# Where a heavy and light chain meet a ribonuclease P protein

The target is the ribonuclease P protein component from unclassified Nitrosomonadales.

Target sequence: MQNKEYKLLNADDFSSVFNFRKRLSSEHIFLHYAPNALGHFRIGFVVAKKMEKKAVRRNYIRRSIREVIKREIDKSLSVDIVFRVKKTYYRPDFKLIKRELIDLLERIKM

Starting antibody, heavy and light variable domains: VH: EVQLQESGPSLVKPSQTLSLTCSVTGDSVSSVHWSWIRKFPGNKLEYMGYITNNGLTAYHPSLKSRISITRDTSKNQYYLQLNSVTTEDTATYYCASPGENVWGAGTTVTVSS VL: DIVLTQSPATLSVTPGDSVSLSCRASQSVSSYLHWYQQKSHESPRLLIKYANTLVSGIPSRFSGSGSGTDFTLSINSVETEDFGMYFCQQLYSSVITFGGGTKLEIK

Predicted complex (target, then binder):
């Protein structure tokens, strides 16, 4: 997930996804999405400072989501996705977060 | 090799619905989206919209209230429906996967009384 | 939606001339811009993918450059078969758009 072509990069990218008004929810994550014509996904993150004050913790949250997505997403899924964290979490929660993310990804398809 | 063929009426009256079919034949295409594009008199192109292989659609904003793109995967066909047409919808309509350079030959639709 | 403005609208040249066609986007599209050619009575043909990648089978006299908002299609030593319409197309946003086109015609 290090390649620039798999990332949403700027505010216009994020706005385009939010303006499509498709959202899925789990306990810890809102998943916003919009179709694209690229033949692959692009992802971005919103981890607000009010949700998690420590930068090292926000970085952990971003990395933990990227790790799951790298392993579980169909690379040919032609959507833009923003993961917006609604509730902070810690390393012991990882199995729960992984299940939440897999369920959210499956629900994109209808 | 993949071939696309548009079919449907060549003449539609104002206020009616334009319905076109795109039939796909040949070898498989590794496209993740299928599109409708039209060319107006005066050689302007409009990307009307597309449907992804998982059923998500995106449409040009000027058409959003009137357009529907659907697919029947069992027939390997894609459809355009454009409601409430006017003479401004007179154009040549293409079904395509443009990024793979796969285009139908186009079908000219005239909207007239 | 993202507006693509092509200039000039018409370009009159003699075979052998080298030309540049401009496409300007209303916001950044990164490198997600394609170029198409359409000759009379034909379907469009893809020339350049992702701003600068020449499509297999397209003559090397065609090239693309640019990123962000400013893009250029160049034709080095125009040939008689090159006359026709040229369109840029962005696929950066969910809503795909074309430019208004440039007509390349014989002087």
């Amino acid at each position: 997930m290090q390649n620039k072509e798999y990332k949403l990069l700027n505010a216009d990218d994020f706005s385009s996804v939010f303006n499509f008004r498709k959202r899925l929810s789990s306990e810890h994550i809102f998943l916003h999405y919009a179709p694209n014509a690229l033949g692959h996904f692009r992802i971005g993150f919103v981890v607000a400072k009010k949700m998690e004050k420590k930068a090292v913790r926000r970085n952990y949250i971003r990395r933990s989501i990227r790790e799951v997505i790298k392993r579980e997403i169909d690379k040919s899924l032609s959507v833009d996705i923003v993961f917006r964290v609604k509730k902070t979490y810690y390393r012991p929660d990882f199995k729960l977060i992984k299940r939440e993310l897999i369920d959210l990804l499956e629900r994109i398809k209808m | 090799e993949v071939q696309l063929q548009e079919s449907g009426p060549s003449l539609v009256k104002p206020s009616q619905t334009l319905s076109l079919t795109c039939s796909v034949t040949g070898d498989s295409v590794s496209s993740v989206h299928w599109s409708w594009i039209r060319k107006f008199p005066g050689n302007k192109l409009e990307y009307m919209g597309y449907i992804t292989n998982n059923g998500l659609t995106a449409y040009h904003p000027s058409l959003k209230s009137r357009i529907s793109i659907t697919r029947d995967t069992s027939k390997n066909q894609y459809y355009l429906q454009l409601n409430s047409v006017t003479t401004e919808d007179t154009a040549t309509y293409y079904c395509a996967s443009p990024g793979e350079n796969v285009w139908g030959a186009g079908t000219t639709v005239t909207v007239s009384s | 939606d993202i507006v693509l403005t092509q200039s000039p609208a018409t370009l009159s040249v003699t075979p052998g001339d080298s030309v540049s066609l401009s496409c300007r986007a209303s916001q950044s599209v990164s490198s997600y811009l394609h170029w198409y050619q359409q000759k009379s009575h034909e379907s469009p043909r893809l020339l350049i993918k992702y701003a600068n990648t020449l499509v297999s089978g397209i003559p090397s006299r065609f090239s693309g450059s640019g990123s962000g908002t400013d893009f250029t299609l160049s034709i080095n030593s125009v040939e008689t078969e090159d006359f026709g319409m040229y369109f840029c197309q962005q696929l950066y946003s969910s809503v795909i758009t074309f430019g208004g086109g440039t007509k390349l015609e014989i002087k």

Structures and binding effects alike were computed with a model, not measured in a laboratory. Residues are numbered sequentially along each chain.

## Heavy 56 and light 50

Round one combined two swaps, heavy L56F in CDR-H2 and light Y50W in CDR-L2. The predicted effect was strongly negative, so the starting design remained the incumbent. Heavy L56 had packed against the target's Y33, while light Y50 had made only slight contact with the target's L38. The model could not place the variant reliably, which leaves no new contacts to compare. Both swaps brought in a larger aromatic side chain, so crowding is a possible cause, but the round cannot say which position was responsible.

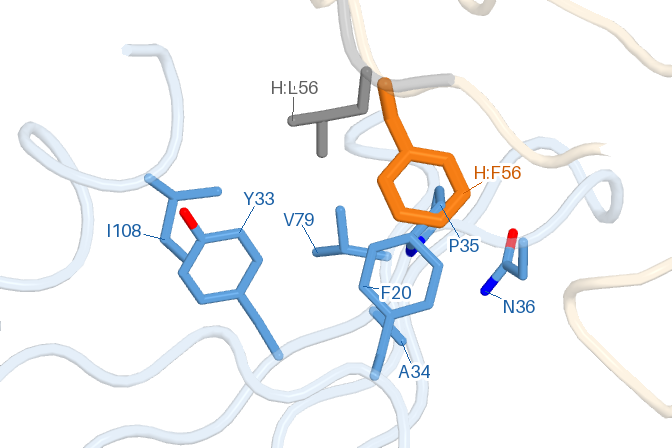
Heavy L56F laid onto the earlier design's pose, with the old side chain gray, the new one orange and target residues including Y33 and P35 blue. In every panel, a dashed line is a polar contact in that particular model; some don't hold up in repeat predictions, and the text doesn't count them.

## The CDR-L3 loop

Round two changed two residues of the loop, light Y92F and light I96V. The variant ranked level with the incumbent, and neither swap was carried forward. Light Y92 had hydrogen-bonded to the target's D13 and packed against it, and its backbone had hydrogen-bonded to the target's R42. Phenylalanine has no hydroxyl, and the bond to D13 disappeared, but the packing and the backbone bond stayed. At 96, the shorter valine kept only a light touch on the target's A37, where isoleucine had packed. Light L91 now packed against A37 as well, which may have made up some of the loss.

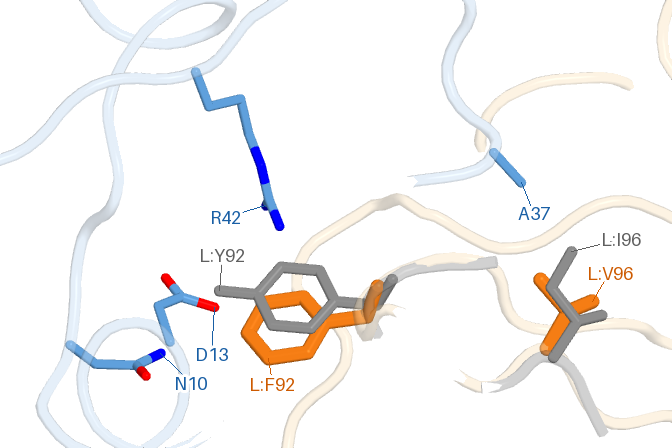
Light Y92F and light I96V beside the target's D13, A37 and R42.

Round three was a single swap, light S93T. It ranked higher than the starting design and became the new incumbent. Serine at 93 had made no steady contact with the target. Threonine, larger by one methyl group, packed against the target's S16. That small addition probably accounts for the predicted gain, since nothing else in the listed contacts changed.

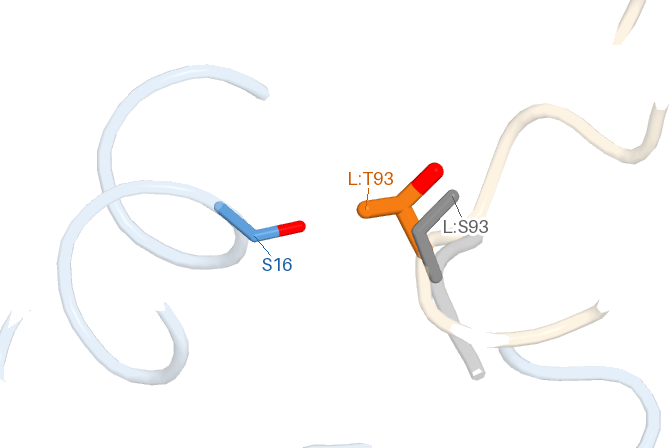
Light S93T next to the target's S16.

Round four tried light T93K at the same position. The modelled interaction got weaker, and threonine stayed. Lysine replaced the packing against the target's S16 with a hydrogen bond to the same residue. Lysine is long, flexible and charged, so holding it in place for one polar contact may have cost more than it returned. Together with the previous round, this suggests that position 93 favors a modest increase in size over a long reach.

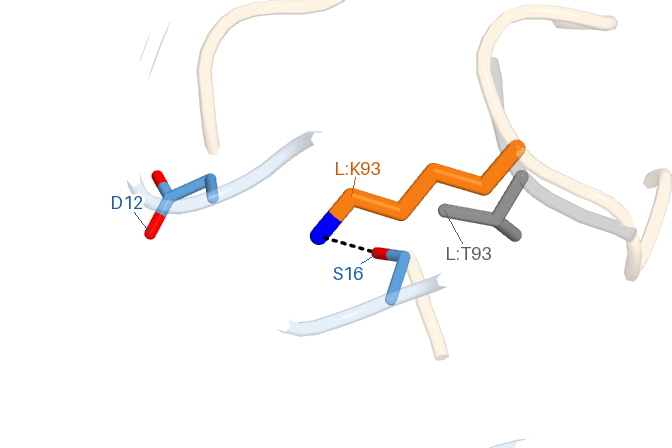
Light T93K with the target's D12 and S16.

## Heavy 54, and back to CDR-L3

Round five moved to CDR-H2 with heavy N54I. The predicted effect was neutral, and the incumbent kept its asparagine. Both asparagine and isoleucine packed against the target's L77, so the greasier side chain found no new partner there. Elsewhere, light I96 lost its packing against the target's A37. That loss may have offset whatever isoleucine offered.

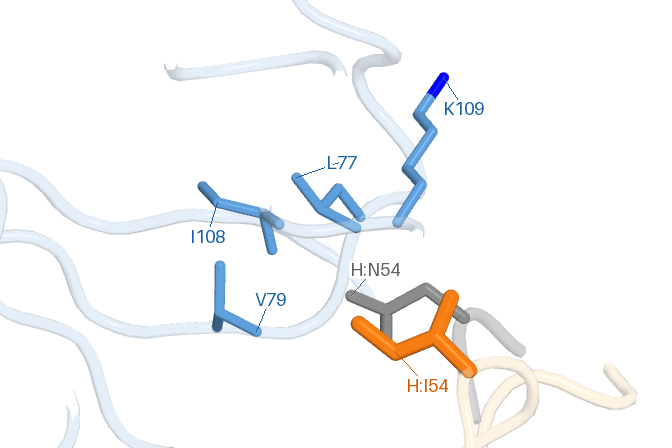
Heavy N54I near the target's L77, V79 and I108.

Round six paired light T93S with light V95P. It ranked far lower, and the incumbent was unchanged. Threonine 93 had packed against the target's S16, while V95 had no steady contact with the target. The variant had no reliable modelled pose. Because T93S simply restored the original serine, this variant was the starting design plus V95P, and the starting design had posed well. The large predicted loss therefore points to the proline. Proline restricts the backbone, which may have kept the loop from its binding shape even though residue 95 itself hardly met the target.

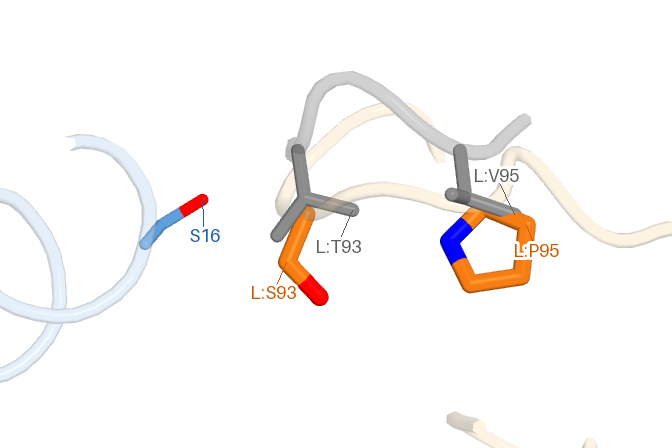
Light T93S and light V95P laid onto the earlier design's pose, with the target's S16.

## Heavy 52 and its neighbors

Round seven introduced heavy T52K in CDR-H2. The predicted effect was strongly negative, and threonine remained. It had sat lightly against the target's P35, N36 and S78. With lysine, the model found no dependable arrangement. A long, charged side chain was probably a poor fit for a spot where a small one had been resting close to the target.

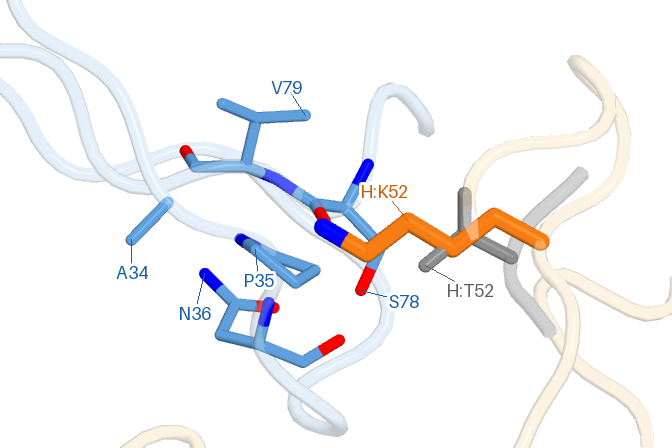
Heavy T52K laid onto the earlier design's pose, near the target's P35, N36 and S78.

Round eight returned to CDR-L3 with light L91S. The variant ranked lower and was set aside. Leucine had packed against the target's L38, whereas serine only brushed A37 and L38. Light T93 also lost its packing against the target's S16. Serine is smaller and more polar than leucine, so the likeliest reason is the loss of hydrophobic contact with L38.

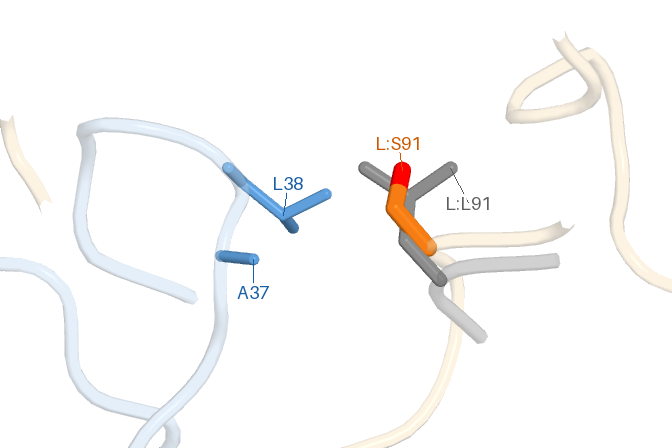
Light L91S facing the target's A37 and L38.

Round nine combined heavy T52V with light S94G. The modelled interaction became much weaker, and the incumbent stood. Valine 52 packed against the target's S78, a firmer contact than threonine had made. Light S94 had packed against the target's F20 and P35 and hydrogen-bonded to the backbone of P35. Glycine, with no side chain to offer, retained only a slight touch on P35. The visible losses were at 94, which makes S94G the more likely culprit, though the pair was not separated.

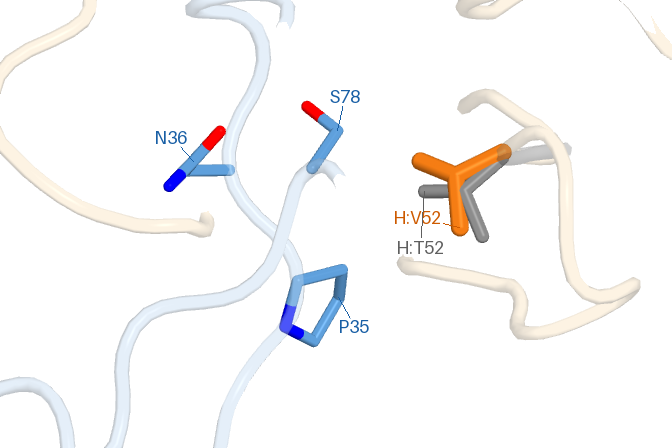
Heavy T52V near the target's P35, N36 and S78.

## CDR-H1 joins CDR-H2

Round ten put heavy H33Y together with heavy T52V. The predicted effect was positive, and both swaps entered the new incumbent. Histidine 33 had packed against the target's A37. Tyrosine packed against A37 and G39 and also hydrogen-bonded to the backbone of A37. Valine 52 packed against the target's P35 and S78.

The neighbors shifted too. Heavy N53 packed against the target's L77 and hydrogen-bonded to the backbone of S78, while heavy N54 hydrogen-bonded to the backbone of I108. On the light chain, the backbone bond from Y92 to the target's R42 was lost, as was the packing of T93 against S16. The gain probably reflects the broader heavy-chain contact, but it belongs to the pair, since neither swap was tested alone here.

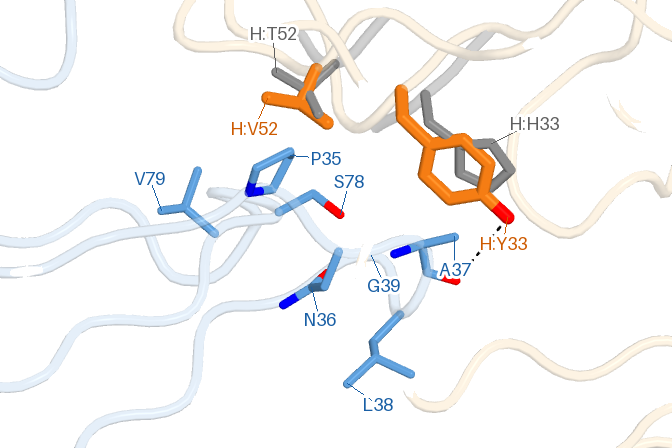
Heavy H33Y and heavy T52V with the target's P35, A37, G39 and S78.

## Light 91 and 94 together

Round eleven changed light L91D and light S94G. The variant ranked far lower, and the incumbent held. Leucine 91 had packed against the target's L38, and serine 94 had packed against F20 and P35 while hydrogen-bonding to the backbone of P35. No trustworthy pose emerged for the variant. A charged aspartate is a poor replacement for leucine against another leucine, which fits the weaker showing of serine at 91. S94G may have contributed as well, so the blame cannot be divided.

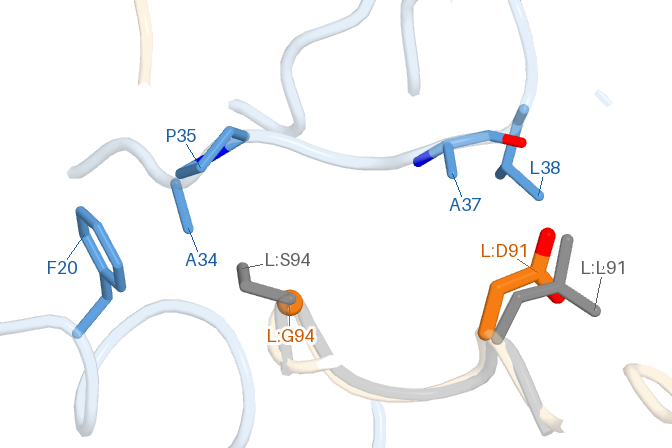
Light S94G and light L91D laid onto the earlier design's pose, with the target's F20, P35 and L38.

## The center of CDR-H2

Round twelve was heavy Y50D alone. The predicted effect was strongly negative, and tyrosine stayed. It had packed against the target's P35 and N36 and hydrogen-bonded to the backbone of P35. The aspartate variant could not be posed with confidence. Aspartate is smaller, charged and not aromatic, so it probably could not replace tyrosine's broad packing surface.

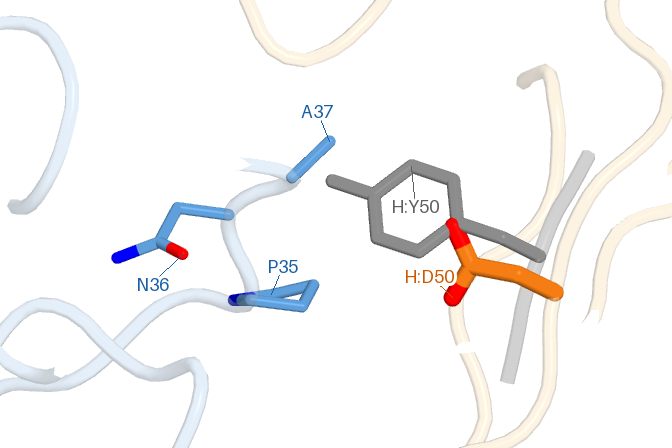
Heavy Y50D laid onto the earlier design's pose, near the target's P35, N36 and A37.

Round thirteen tried heavy A58I. It ranked far lower and was not kept. Alanine had only grazed the target's F20 and P35, whereas isoleucine packed against both. Other contacts moved in exchange: heavy Y50 lost its hydrogen bond to the backbone of P35, light S94 lost its packing against F20, and light Y92 gave up a hydrogen bond to the backbone of D13 while gaining one to N10. The added bulk may have pushed these neighbors out of place. Even so, the contacts do not fully explain so large a predicted drop.

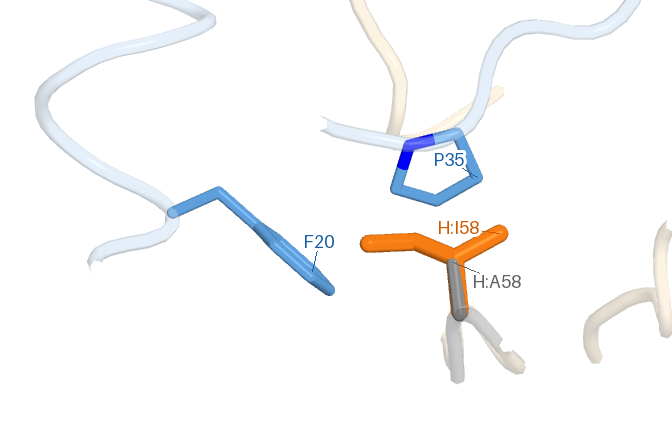
Heavy A58I against the target's F20 and P35.

Round fourteen paired heavy Y50N with heavy N54Y. The modelled interaction was much weaker, and neither swap advanced. Tyrosine 50 had the role described above, and N54 had packed against the target's I108 and K109 while hydrogen-bonding to the backbone of I108. The model again gave no reliable pose. Losing the aromatic ring at 50 is a likely contributor, in line with Y50D, but the effect of tyrosine at 54 remains unknown.

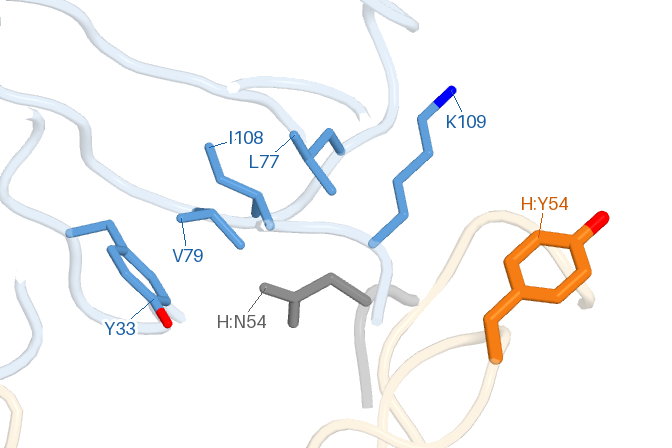
Heavy N54Y laid onto the earlier design's pose, with the target's Y33, L77, I108 and K109.

Round fifteen joined heavy V32T with heavy N54I. The variant ranked higher, and both swaps were carried into the new incumbent. Valine 32 had packed against the target's G39, while threonine only skimmed it. At 54, isoleucine gave up asparagine's hydrogen bond to the backbone of I108 but packed against the target's Y33, V79, I108 and K109.

Light Y92 regained its backbone bond to the target's R42 and lost its packing against D12, and heavy Y33 lost its hydrogen bond to the backbone of A37. The wider hydrophobic contact at 54 is the likeliest source of the gain, though V32T was never tested separately. The same N54I swap had been neutral in round five, when it reached only L77, so its predicted value seems to depend on the surrounding design.

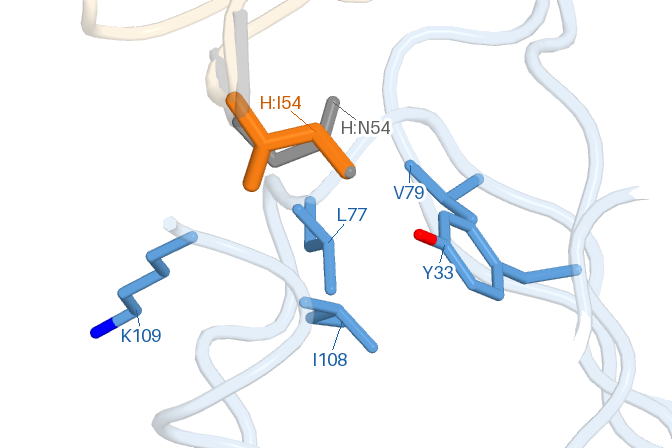
Heavy N54I among the target's Y33, V79, I108 and K109.

Round sixteen put threonine back at heavy 52, as V52T. The predicted effect was negative, and valine stayed. Both side chains packed against the target's P35 and S78, so the direct contacts hardly distinguish them. Heavy I54, however, lost its packing against the target's Y33. Valine's less polar side chain may simply suit this spot better. Unlike the earlier pairs, this round isolates the preference for valine over threonine in the current design.

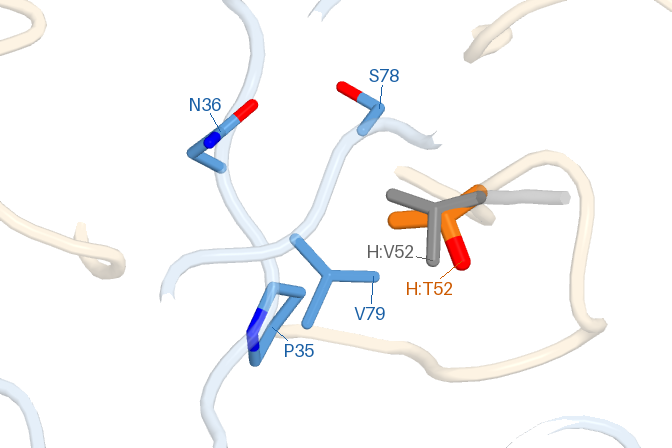
Heavy V52T with the target's P35, N36 and S78.

## The light chain once more

Round seventeen combined light L91P and light I96L. The variant ranked lower, and the incumbent did not change. Proline 91 still packed against the target's L38, and leucine 96 still packed against A37. Heavy Y33 even recovered its hydrogen bond to the backbone of A37. Light S94, however, lost both its packing against the target's P35 and its hydrogen bond to that residue's backbone. Losing that anchor may explain the decline, but the round does not show which swap disturbed it.

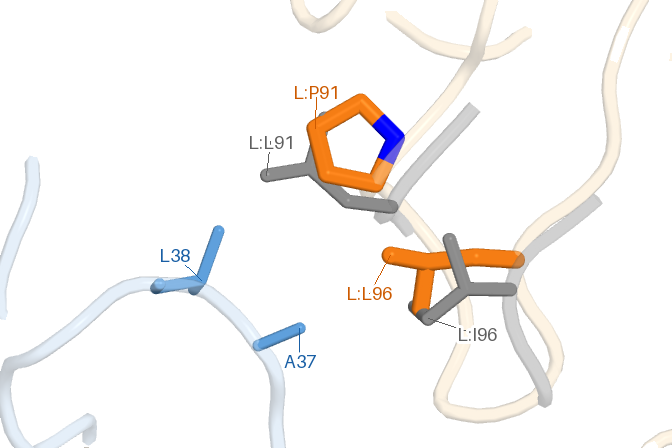
Light L91P and light I96L beside the target's A37 and L38.

Round eighteen paired heavy T32Y with light Y32D. The predicted effect was strongly negative, and neither swap was adopted. Heavy T32 had barely met the target's G39. Light Y32 had done more, packing against the target's L38 and R42 and hydrogen-bonding to R42. The variant had no dependable pose. Aspartate could in principle attract the positive R42, but it lacks tyrosine's aromatic bulk, and that loss may have mattered more. The heavy-chain swap could also have contributed.

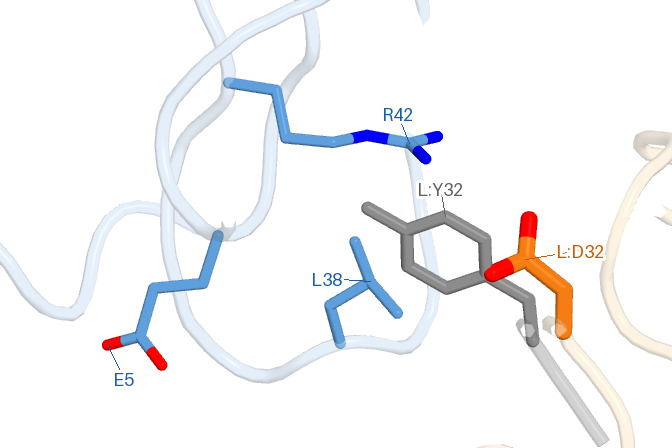
Light Y32D laid onto the earlier design's pose, with the target's E5, L38 and R42.

## The final design

The overall best was the incumbent from round fifteen. It carried heavy V32T, H33Y, T52V and N54I, plus light S93T, and it ranked far higher than the starting antibody in the predictions.

Final antibody, heavy and light variable domains: VH: EVQLQESGPSLVKPSQTLSLTCSVTGDSVSSTYWSWIRKFPGNKLEYMGYIVNIGLTAYHPSLKSRISITRDTSKNQYYLQLNSVTTEDTATYYCASPGENVWGAGTTVTVSS VL: DIVLTQSPATLSVTPGDSVSLSCRASQSVSSYLHWYQQKSHESPRLLIKYANTLVSGIPSRFSGSGSGTDFTLSINSVETEDFGMYFCQQLYTSVITFGGGTKLEIK

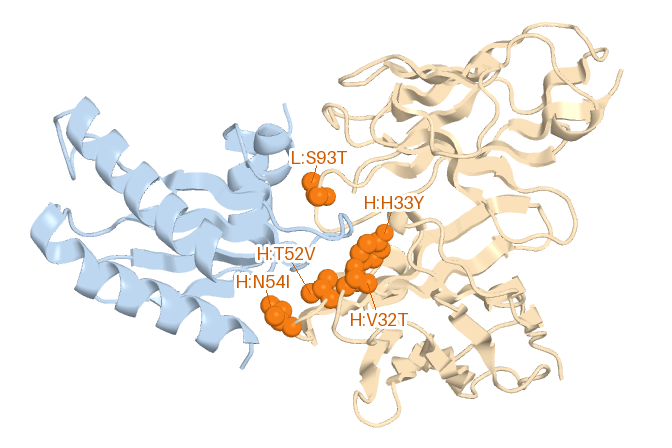
The whole final complex, with the target pale blue, the antibody pale orange and the side chains that differ from the start shown as orange spheres.

## What this target wants from a binder

The predictions favor a heavy chain that covers the target's P35 to G39 stretch and reaches across to S78 and I108. Heavy 50 should stay tyrosine: aspartate alone was strongly unfavorable, and asparagine failed as part of a pair. Heavy 52 favors a small, nonpolar valine over threonine, and lysine should be avoided. Heavy 54 can use isoleucine when it reaches the patch formed by the target's Y33, V79 and I108, although that benefit appeared only alongside V32T. Tyrosine at heavy 33 looks promising, with the same caution, because it arrived with T52V. Heavy 58 is best left small.

On the light chain, position 91 favors leucine against the target's L38, with serine the clearest evidence against a small polar replacement. Position 93 suits compact threonine better than serine or lysine. Serine at 94 looks worth keeping for its contact with P35, though glycine was only tried in company. Proline at 95 is best avoided. Tyrosine at light 32 also seems valuable beside L38 and R42, but its replacement was never tested alone. Light 92 and 96 appear more forgiving, since phenylalanine and valine together left the predicted ranking unchanged.

The broader lesson is to match small and medium nonpolar side chains to the greasy patches, keep the well-placed tyrosines, and be wary of charge or added bulk where the fit is already close. More contact was not always better in these predictions: isoleucine at heavy 58 packed more firmly than alanine and still ranked far lower.